# Side-chain changes in a nanobody directed at UPF0122 protein DEO89_03575

A tyrosine near the N-terminus of UPF0122 protein DEO89_03575, from Eubacteriales, was the landmark of the target site: all three complementarity-determining regions (CDRs) of the starting nanobody converged on it. All structures and binding effects described here were predicted by computation, and none was measured in a laboratory.

Target sequence: MDEIVRLSYLYDFYGPLLKEKQRQIFENYVLDDYSLSEIAGEYGMTRQGVHDIVKRSSEKLEEYESKLKLYRRFQGARERLEKVEELVRGEDLQNAEKIRSLTHEVYEML

Starting nanobody: QVQLQESGGGLVQPGGSLRLSCAASGTILIFNLLGWYRQAPGKERELVASIRPLGTTNYAESVEGRFTISRDNVKNTLYLQMNSLKPEDTAMYYCRDKSSGSWGQGTQVTVSS

Folding the sequences together gives this model.
Amino acid sequence: MDEIVRLSYLYDFYGPLLKEKQRQIFENYVLDDYSLSEIAGEYGMTRQGVHDIVKRSSEKLEEYESKLKLYRRFQGARERLEKVEELVRGEDLQNAEKIRSLTHEVYEML
Amino acid sequence: QVQLQESGGGLVQPGGSLRLSCAASGTILIFNLLGWYRQAPGKERELVASIRPLGTTNYAESVEGRFTISRDNVKNTLYLQMNSLKPEDTAMYYCRDKSSGSWGQGTQVTVSS
């Protein structure tokens, strides 16, 4: 579960860098929650063939992350914004709404 | 812990519209891998729509063009706007936060004349 969640985030950042066929199979696996067997049936492939594509795609995504670190930076930003949310909880609802809106806008710019 | 509460389901005529809401606590939704799933009687639960932190959305072919997933950071709420509803859209609809693995309890949508 945690591995699929991590890969889903990495795919969000780096998916466009994968080749088209790798993208289609990988999307079924990480975005659509299909099993390897279900994907194999859909594409007329063996389960092992699908597994190999998913494995190679995952390794490529991890290689991009090792060099570019976009997911690590995202996690850092998330942690800081969660702390901001905690600090402003409950005291001044008008400021809390403005802070939440600004953090959302910053996030959308990334 | 992450808690998800769906609302907005109900009975609607074919061609009608509904908006589902999923209020979240214990997480900030815009950082999470989010989706709506549905389960019709006798069928497996299926993905209907998803939205990722960068704002990219994905839709099941059966609902594309009719349903829109969105989120509101201020209210910390995930939405599903359902237009041009058909009888085959009848199902229990679930909000999911894939990042935490959490599910809502579901809201029933029934499309019938």

Residues are numbered sequentially along each chain. The tyrosine, target Y9, lay against binder L33 and P53 and formed hydrogen bonds with binder S99 and the backbone of F31. Around it, the largely helical target presented hydrophobic side chains (F13, L31, F74, L81), acidic ones (D12, D32, D33, E82, E85) and the basic R78. A script chose the changes, making each mutant from the best design so far.

## L33Y + P53Y

Given L33Y + P53Y, the model expected weaker binding than for the starting design. In CDR1, L33 had rested on target V5, S8 and Y9, while P53 in CDR2 had met target Y9 and F74. The mutant could not be placed reliably on the target, so crowding by the larger rings is only a possible explanation.

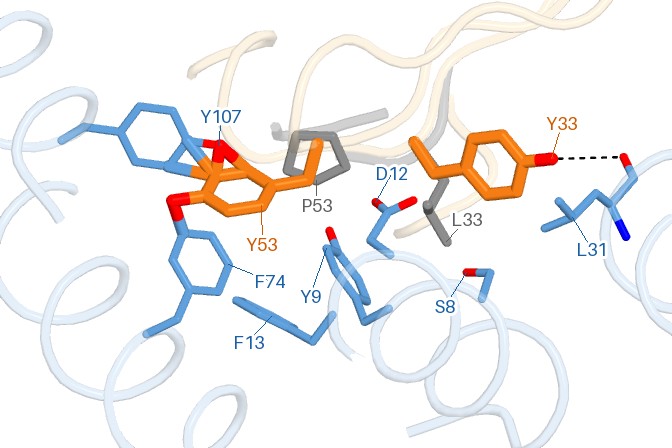
L33Y + P53Y, with old side chains in gray, new ones in orange and target residues, including S8, Y9 and F74, in blue. In every panel, a dashed line is a polar contact in that particular model; the text counts only contacts that most of the models share.

## L33I + S99I

Following L33I + S99I, the target was predicted to be bound less well than by the starting design. Isoleucine altered the shape of the side chain facing target V5, S8 and Y9, and at CDR3 position 99 it removed the hydroxyl of a serine hydrogen-bonded to target Y9. No dependable complex emerged to show which mattered.

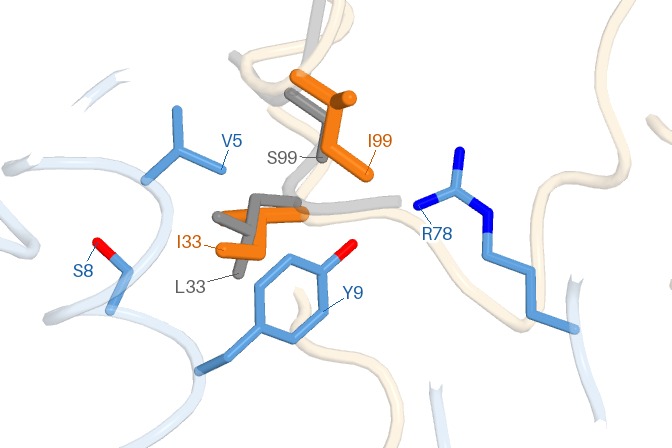
L33I + S99I beside target V5, S8, Y9 and R78.

## I30L + N32W

In silico, the affinity of I30L + N32W declined relative to the starting design. Within CDR1, I30 had made no lasting contact, whereas N32 had formed a hydrogen bond with target R78. Exchanging that small amide for an indole may have been costly, although the mutant's binding geometry was uncertain.

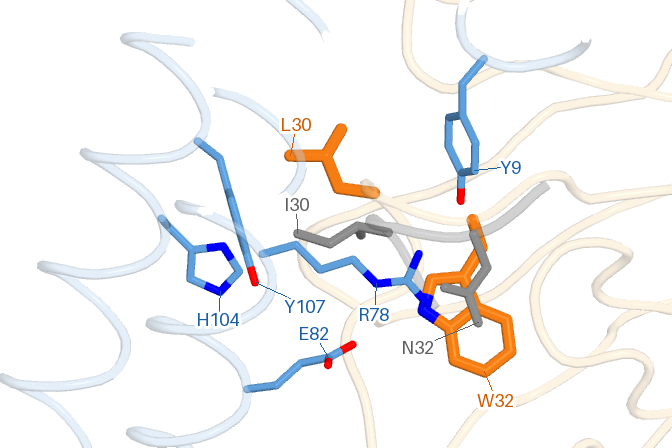
I30L + N32W with target Y9, R78 and E82.

## T56R

T56R was likely a wash, with predicted binding close to that of the starting design. The CDR2 threonine had grazed target D12, and the arginine only brushed target Y11 and P16. Neither engaged the surface firmly, and the change was not kept.

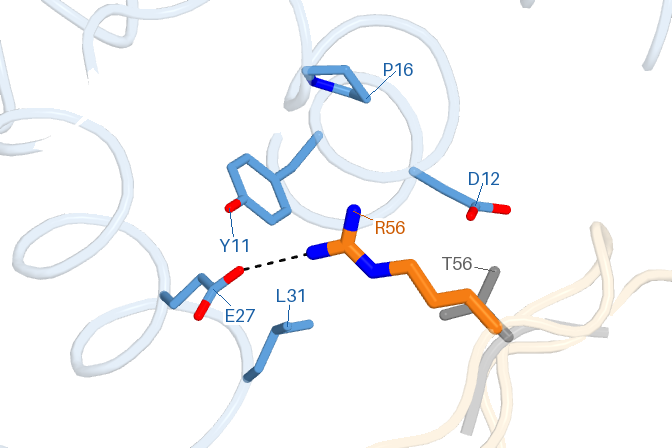
T56R near target Y11, D12 and P16.

## L54I + R96P

Given L54I + R96P, the model expected greatly diminished binding compared with the starting design. L54 in CDR2 had covered target D12 and F13, with a hydrogen bond from its backbone to D12, and R96 in CDR3 had formed a salt bridge with target D33. Proline removes that charge and restricts the backbone, while isoleucine moves bulk closer to the main chain. Without a trustworthy complex, either remained suspect.

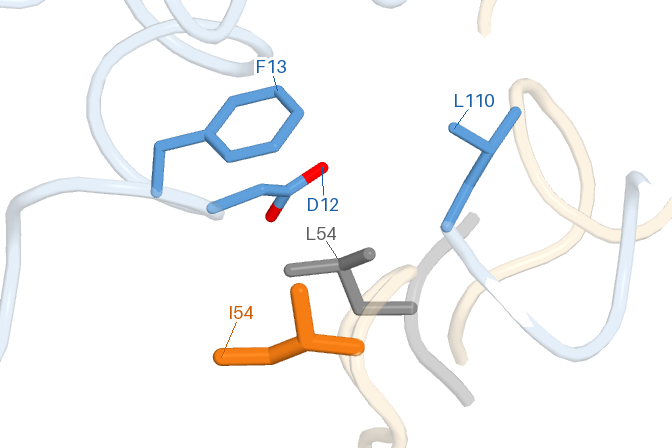
The L54I change with target D12, F13 and L110.

## I30A + S99I

Following I30A + S99I, the target was again expected to be held more weakly than by the starting design. Binder I30 had no stable contact to lose, and the mutant's position on the target was unresolved. Both mutants containing S99I had now fallen short, which suggested, without isolating it, a role for the serine's hydrogen bond to target Y9.

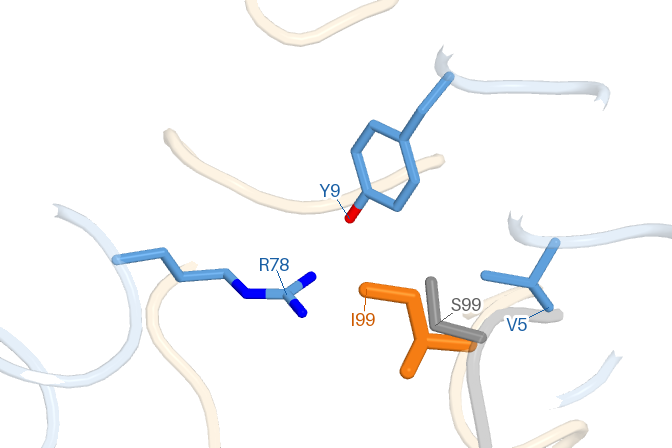
The S99I change with target V5, Y9 and R78.

## N32F + L33W

In silico, the affinity of N32F + L33W fell far below that of the starting design. Phenylalanine could not reproduce the asparagine's hydrogen bond to target R78, and tryptophan needed more room than leucine had occupied against target V5, S8 and Y9. The adjacent rings may have overfilled this region, but no reliable placement was available to confirm it.

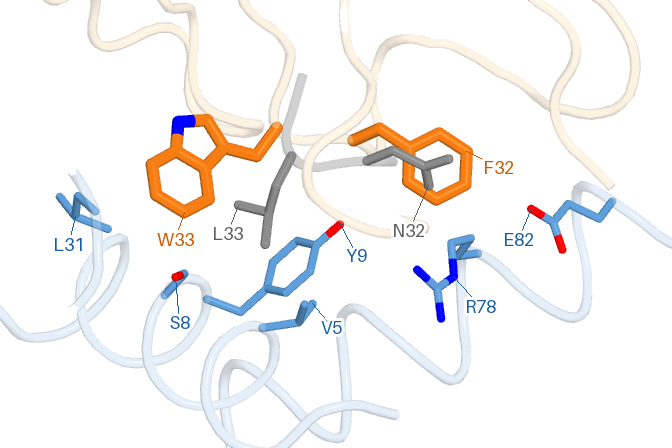
N32F + L33W beside target V5, S8, Y9 and R78.

## T56R + N58H

T56R + N58H was likely an improvement in predicted binding, and it became the best design so far. R56 now formed a salt bridge with target D12, hydrogen-bonded to that residue's backbone and lay against target P16, while binder R52 gave up its own salt bridge to D12. Also in CDR2, H58 preserved the asparagine's hydrogen bond to target D32 and added packing against target L31 and D32.

Because T56R alone had been neutral, the histidine evidently made a difference. Whether it acted independently or helped seat the arginine was not established.

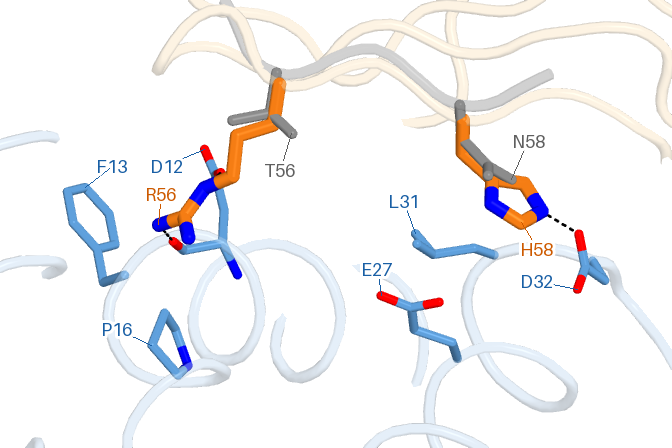
T56R + N58H with target D12, P16, L31 and D32.

## L33Y + R56L

Given L33Y + R56L, the model expected poorer binding than for the best design so far. Y33 gained hydrogen bonds to target D12 and the backbone of target S8, and binder R52 recovered its salt bridge. However, L56 made no steady contact, P53 left target Y9 and F74, and L54 lost its backbone bond to target D12. The new polar contacts apparently did not compensate for a loosened CDR2.

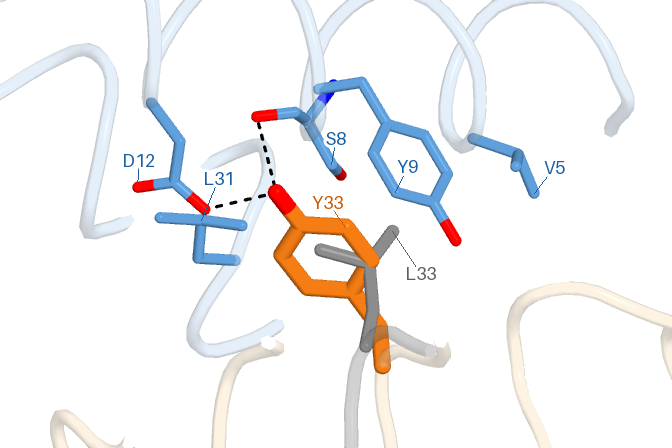
The L33Y change among target S8, Y9, D12 and L31.

## R52T

Following R52T, the target was predicted to be bound far better than by the best design so far, and the change was carried forward. This CDR2 threonine retained the arginine's packing against target D12 and L31 and added a hydrogen bond to D12. Binder R56 also settled against D12, although R96 lost its salt bridge to target D33.

With R56 already pairing with the aspartate, a neighbouring arginine had plausibly brought surplus bulk and charge. A short hydroxyl side chain could bond to the same residue while leaving R56 room.

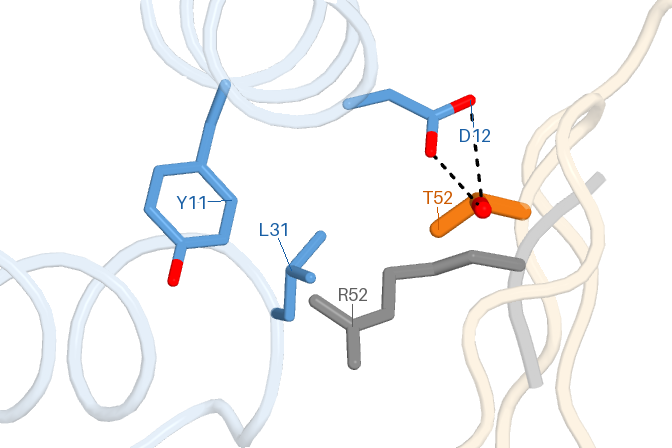
R52T beside target Y11, D12 and L31.

## L33I + S50P

In silico, the affinity of L33I + S50P improved over the best design so far, and both changes were retained. I33 stayed on target S8 and Y9 but released V5. In CDR2, P50 packed against target L31, which serine had scarcely reached. A nonpolar ring suits a leucine neighbour and may explain the gain, but neither change was tested alone. L33I had earlier fared poorly alongside S99I, a reminder that a pair's result need not apply to each member.

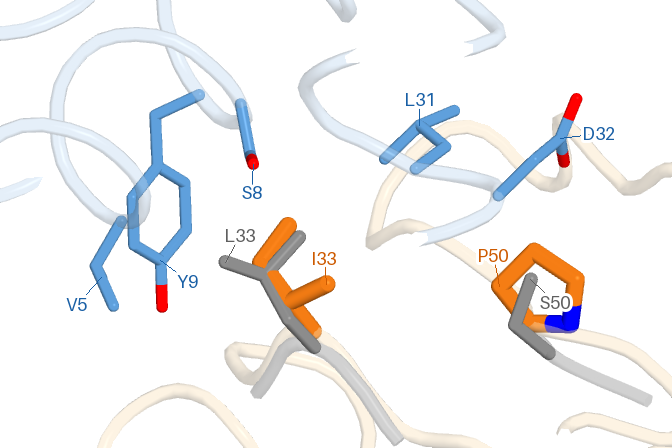
L33I + S50P with target V5, S8, Y9 and L31.

## F31I + P53A

F31I + P53A was likely a large setback for predicted binding relative to the best design so far. In CDR1, I31 kept the backbone bond to target Y9 and the packing on F74 and R78, but no longer reached target L81. A53 stayed on target Y9 and gained a backbone bond to D12, but lost target F74. Together, the smaller side chains probably left this hydrophobic patch poorly covered.

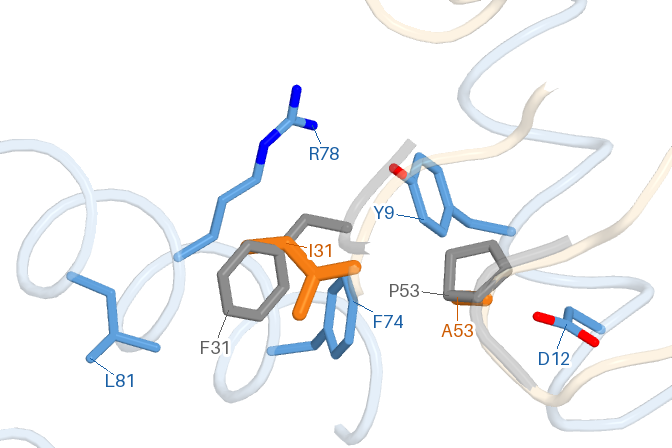
F31I + P53A facing target Y9, F74, R78 and L81.

## N32W + L54W

Given N32W + L54W, the model expected binding to drop below the best design so far. N32 by then only skimmed target Y9 and R78, whereas W32 lay on target R78 and E82 and hydrogen-bonded to E82. W54 kept the leucine's contacts, and new bonds joined binder T27 to target E82 and the F31 backbone to target R78. These contacts did not explain the decline.

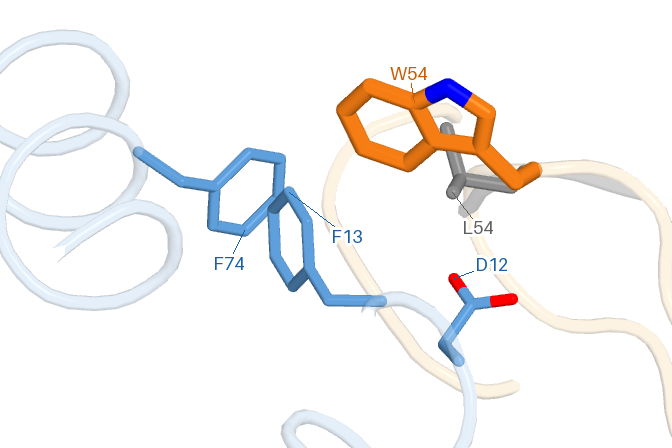
The L54W change with target D12, F13 and F74.

## I28L

Following I28L, the target was predicted to be bound about as well as by the best design so far. The CDR1 leucine added target L81 to the existing contacts with E82 and E85, while binder K98 lost a hydrogen bond to the backbone of target L31. The effects may have cancelled, and I28 remained.

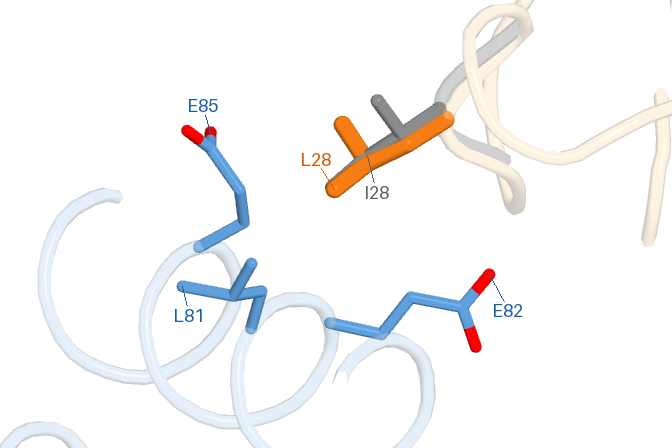
I28L beside target L81, E82 and E85.

## P53M + R56I

In silico, P53M + R56I had lower affinity than the best design so far. M53 kept target Y9 and F74, adding F13 and a backbone bond to D12, and binder H58 engaged target E27. I56, however, rested only on target Y11. Losing the arginine's hold on target D12 and P16, or the proline's rigidity, could have outweighed those additions.

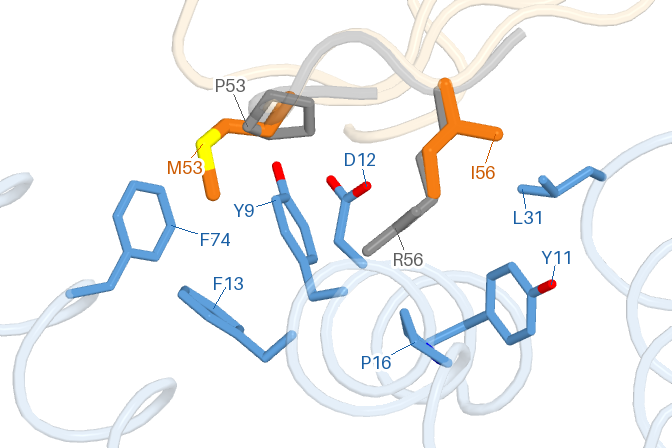
P53M + R56I among target Y9, Y11, D12, F13, P16 and F74.

## P50Q + L54K

P50Q + L54K was likely a severe setback, with computed binding far below the best design so far. Q50 remained on target L31 and bonded to its backbone, and K54 kept the leucine's partners. Despite new hydrogen bonds elsewhere, binder H58 lost target D32 and R56 ceased packing on target D12. Those losses, or the cost of placing a charge against target F13, may have been responsible.

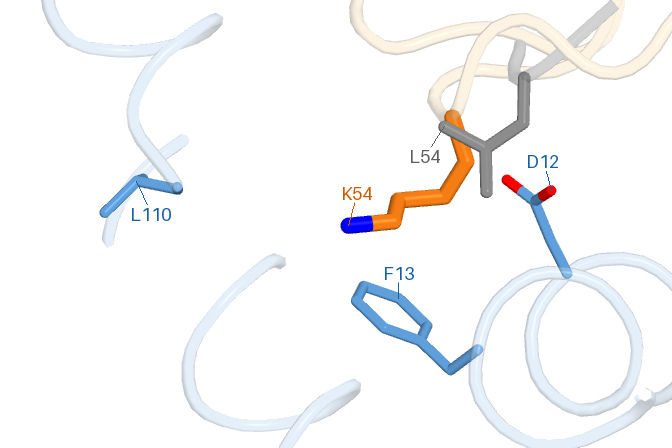
The L54K change near target D12, F13 and L110.

## R56E + S99D

Given R56E + S99D, the model expected weaker binding than for the best design so far. D99 kept the hydrogen bond to target Y9, packed against it and gained a salt bridge with target R78. E56 abandoned target D12 and P16 and sat near the similarly charged target E27, while binder P50 left target L31. Charge reversal beside an acidic surface was the more plausible liability.

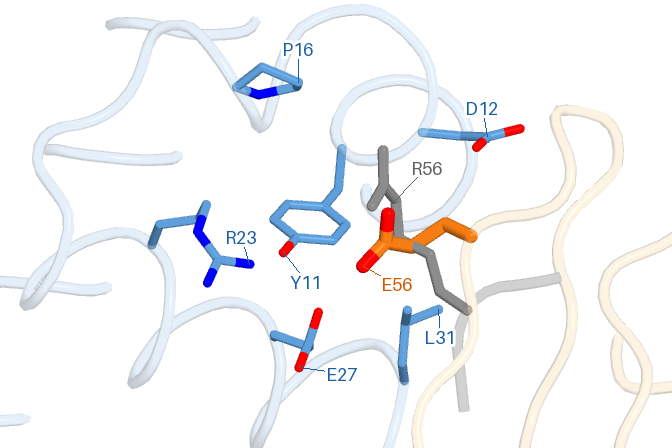
The R56E change with target D12, P16 and E27.

## F31Q + R56N

Following F31Q + R56N, the target was predicted to be held less tightly than by the best design so far. Q31 kept target Y9, F74 and R78 but exchanged L81 for Y107, and binder I28 slipped off target E82. N56 hydrogen-bonded to target D12 without the salt bridge or the P16 contact. Neutral amides seemed to replace the ring and the charge only partly, though their effects were not separated.

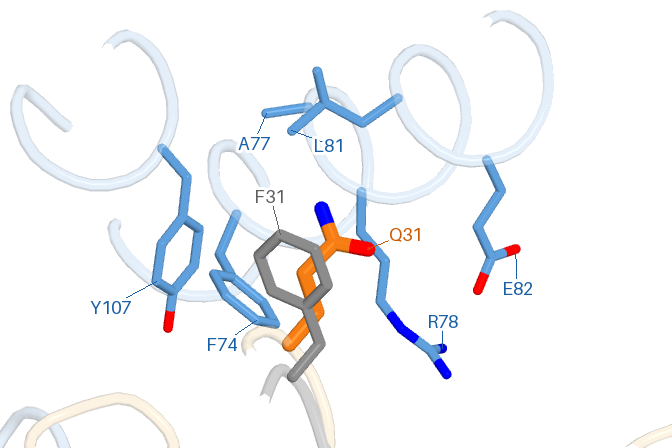
The F31Q change among target F74, R78, L81 and Y107.

## L33I + S50P + R52T + T56R + N58H

The best design overall carried L33I + S50P + R52T + T56R + N58H. Its interface was modelled with confidence, and its predicted binding was far better than that of the starting nanobody.

Final nanobody: QVQLQESGGGLVQPGGSLRLSCAASGTILIFNILGWYRQAPGKERELVAPITPLGRTHYAESVEGRFTISRDNVKNTLYLQMNSLKPEDTAMYYCRDKSSGSWGQGTQVTVSS

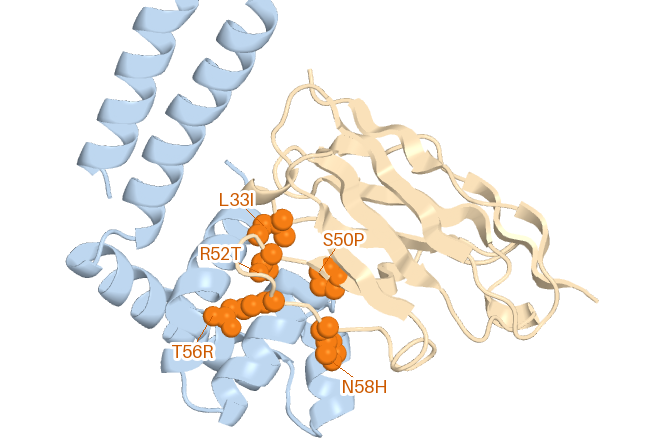
The final complex, with the target in pale blue, the binder in pale orange and side chains differing from the start as orange spheres.

The predictions favored a CDR2 organized around target D12, with a small hydrogen-bonding threonine at binder position 52 and an arginine at 56. R52T, made with R56 already present, was the only gain traced to a lone change. Nearby, the preferred design placed proline at 50 against target L31 and histidine at 58 against target D32.

On the hydrophobic part of the site, the predictions favored keeping the binder's aromatic F31 over target F74, R78 and L81, a modest aliphatic residue at 33 and proline at 53 against target Y9, and leucine at 54 against target F13. Binder S99 supplied a hydrogen bond to target Y9, while framework Y37 and CDR3 K98, neither of them varied, engaged target D33.

The predictions disfavored designs with large aromatics at binder positions 32, 33, 53 or 54, smaller residues at 31 and 53, lysine at 54, proline at 96, isoleucine at 99, or a replacement for R56. Because these changes came in pairs, each is a caution rather than a proven individual penalty. Added contacts alone did not ensure better predicted binding, which appeared to depend on side chains of suitable size and charge around target Y9 and D12.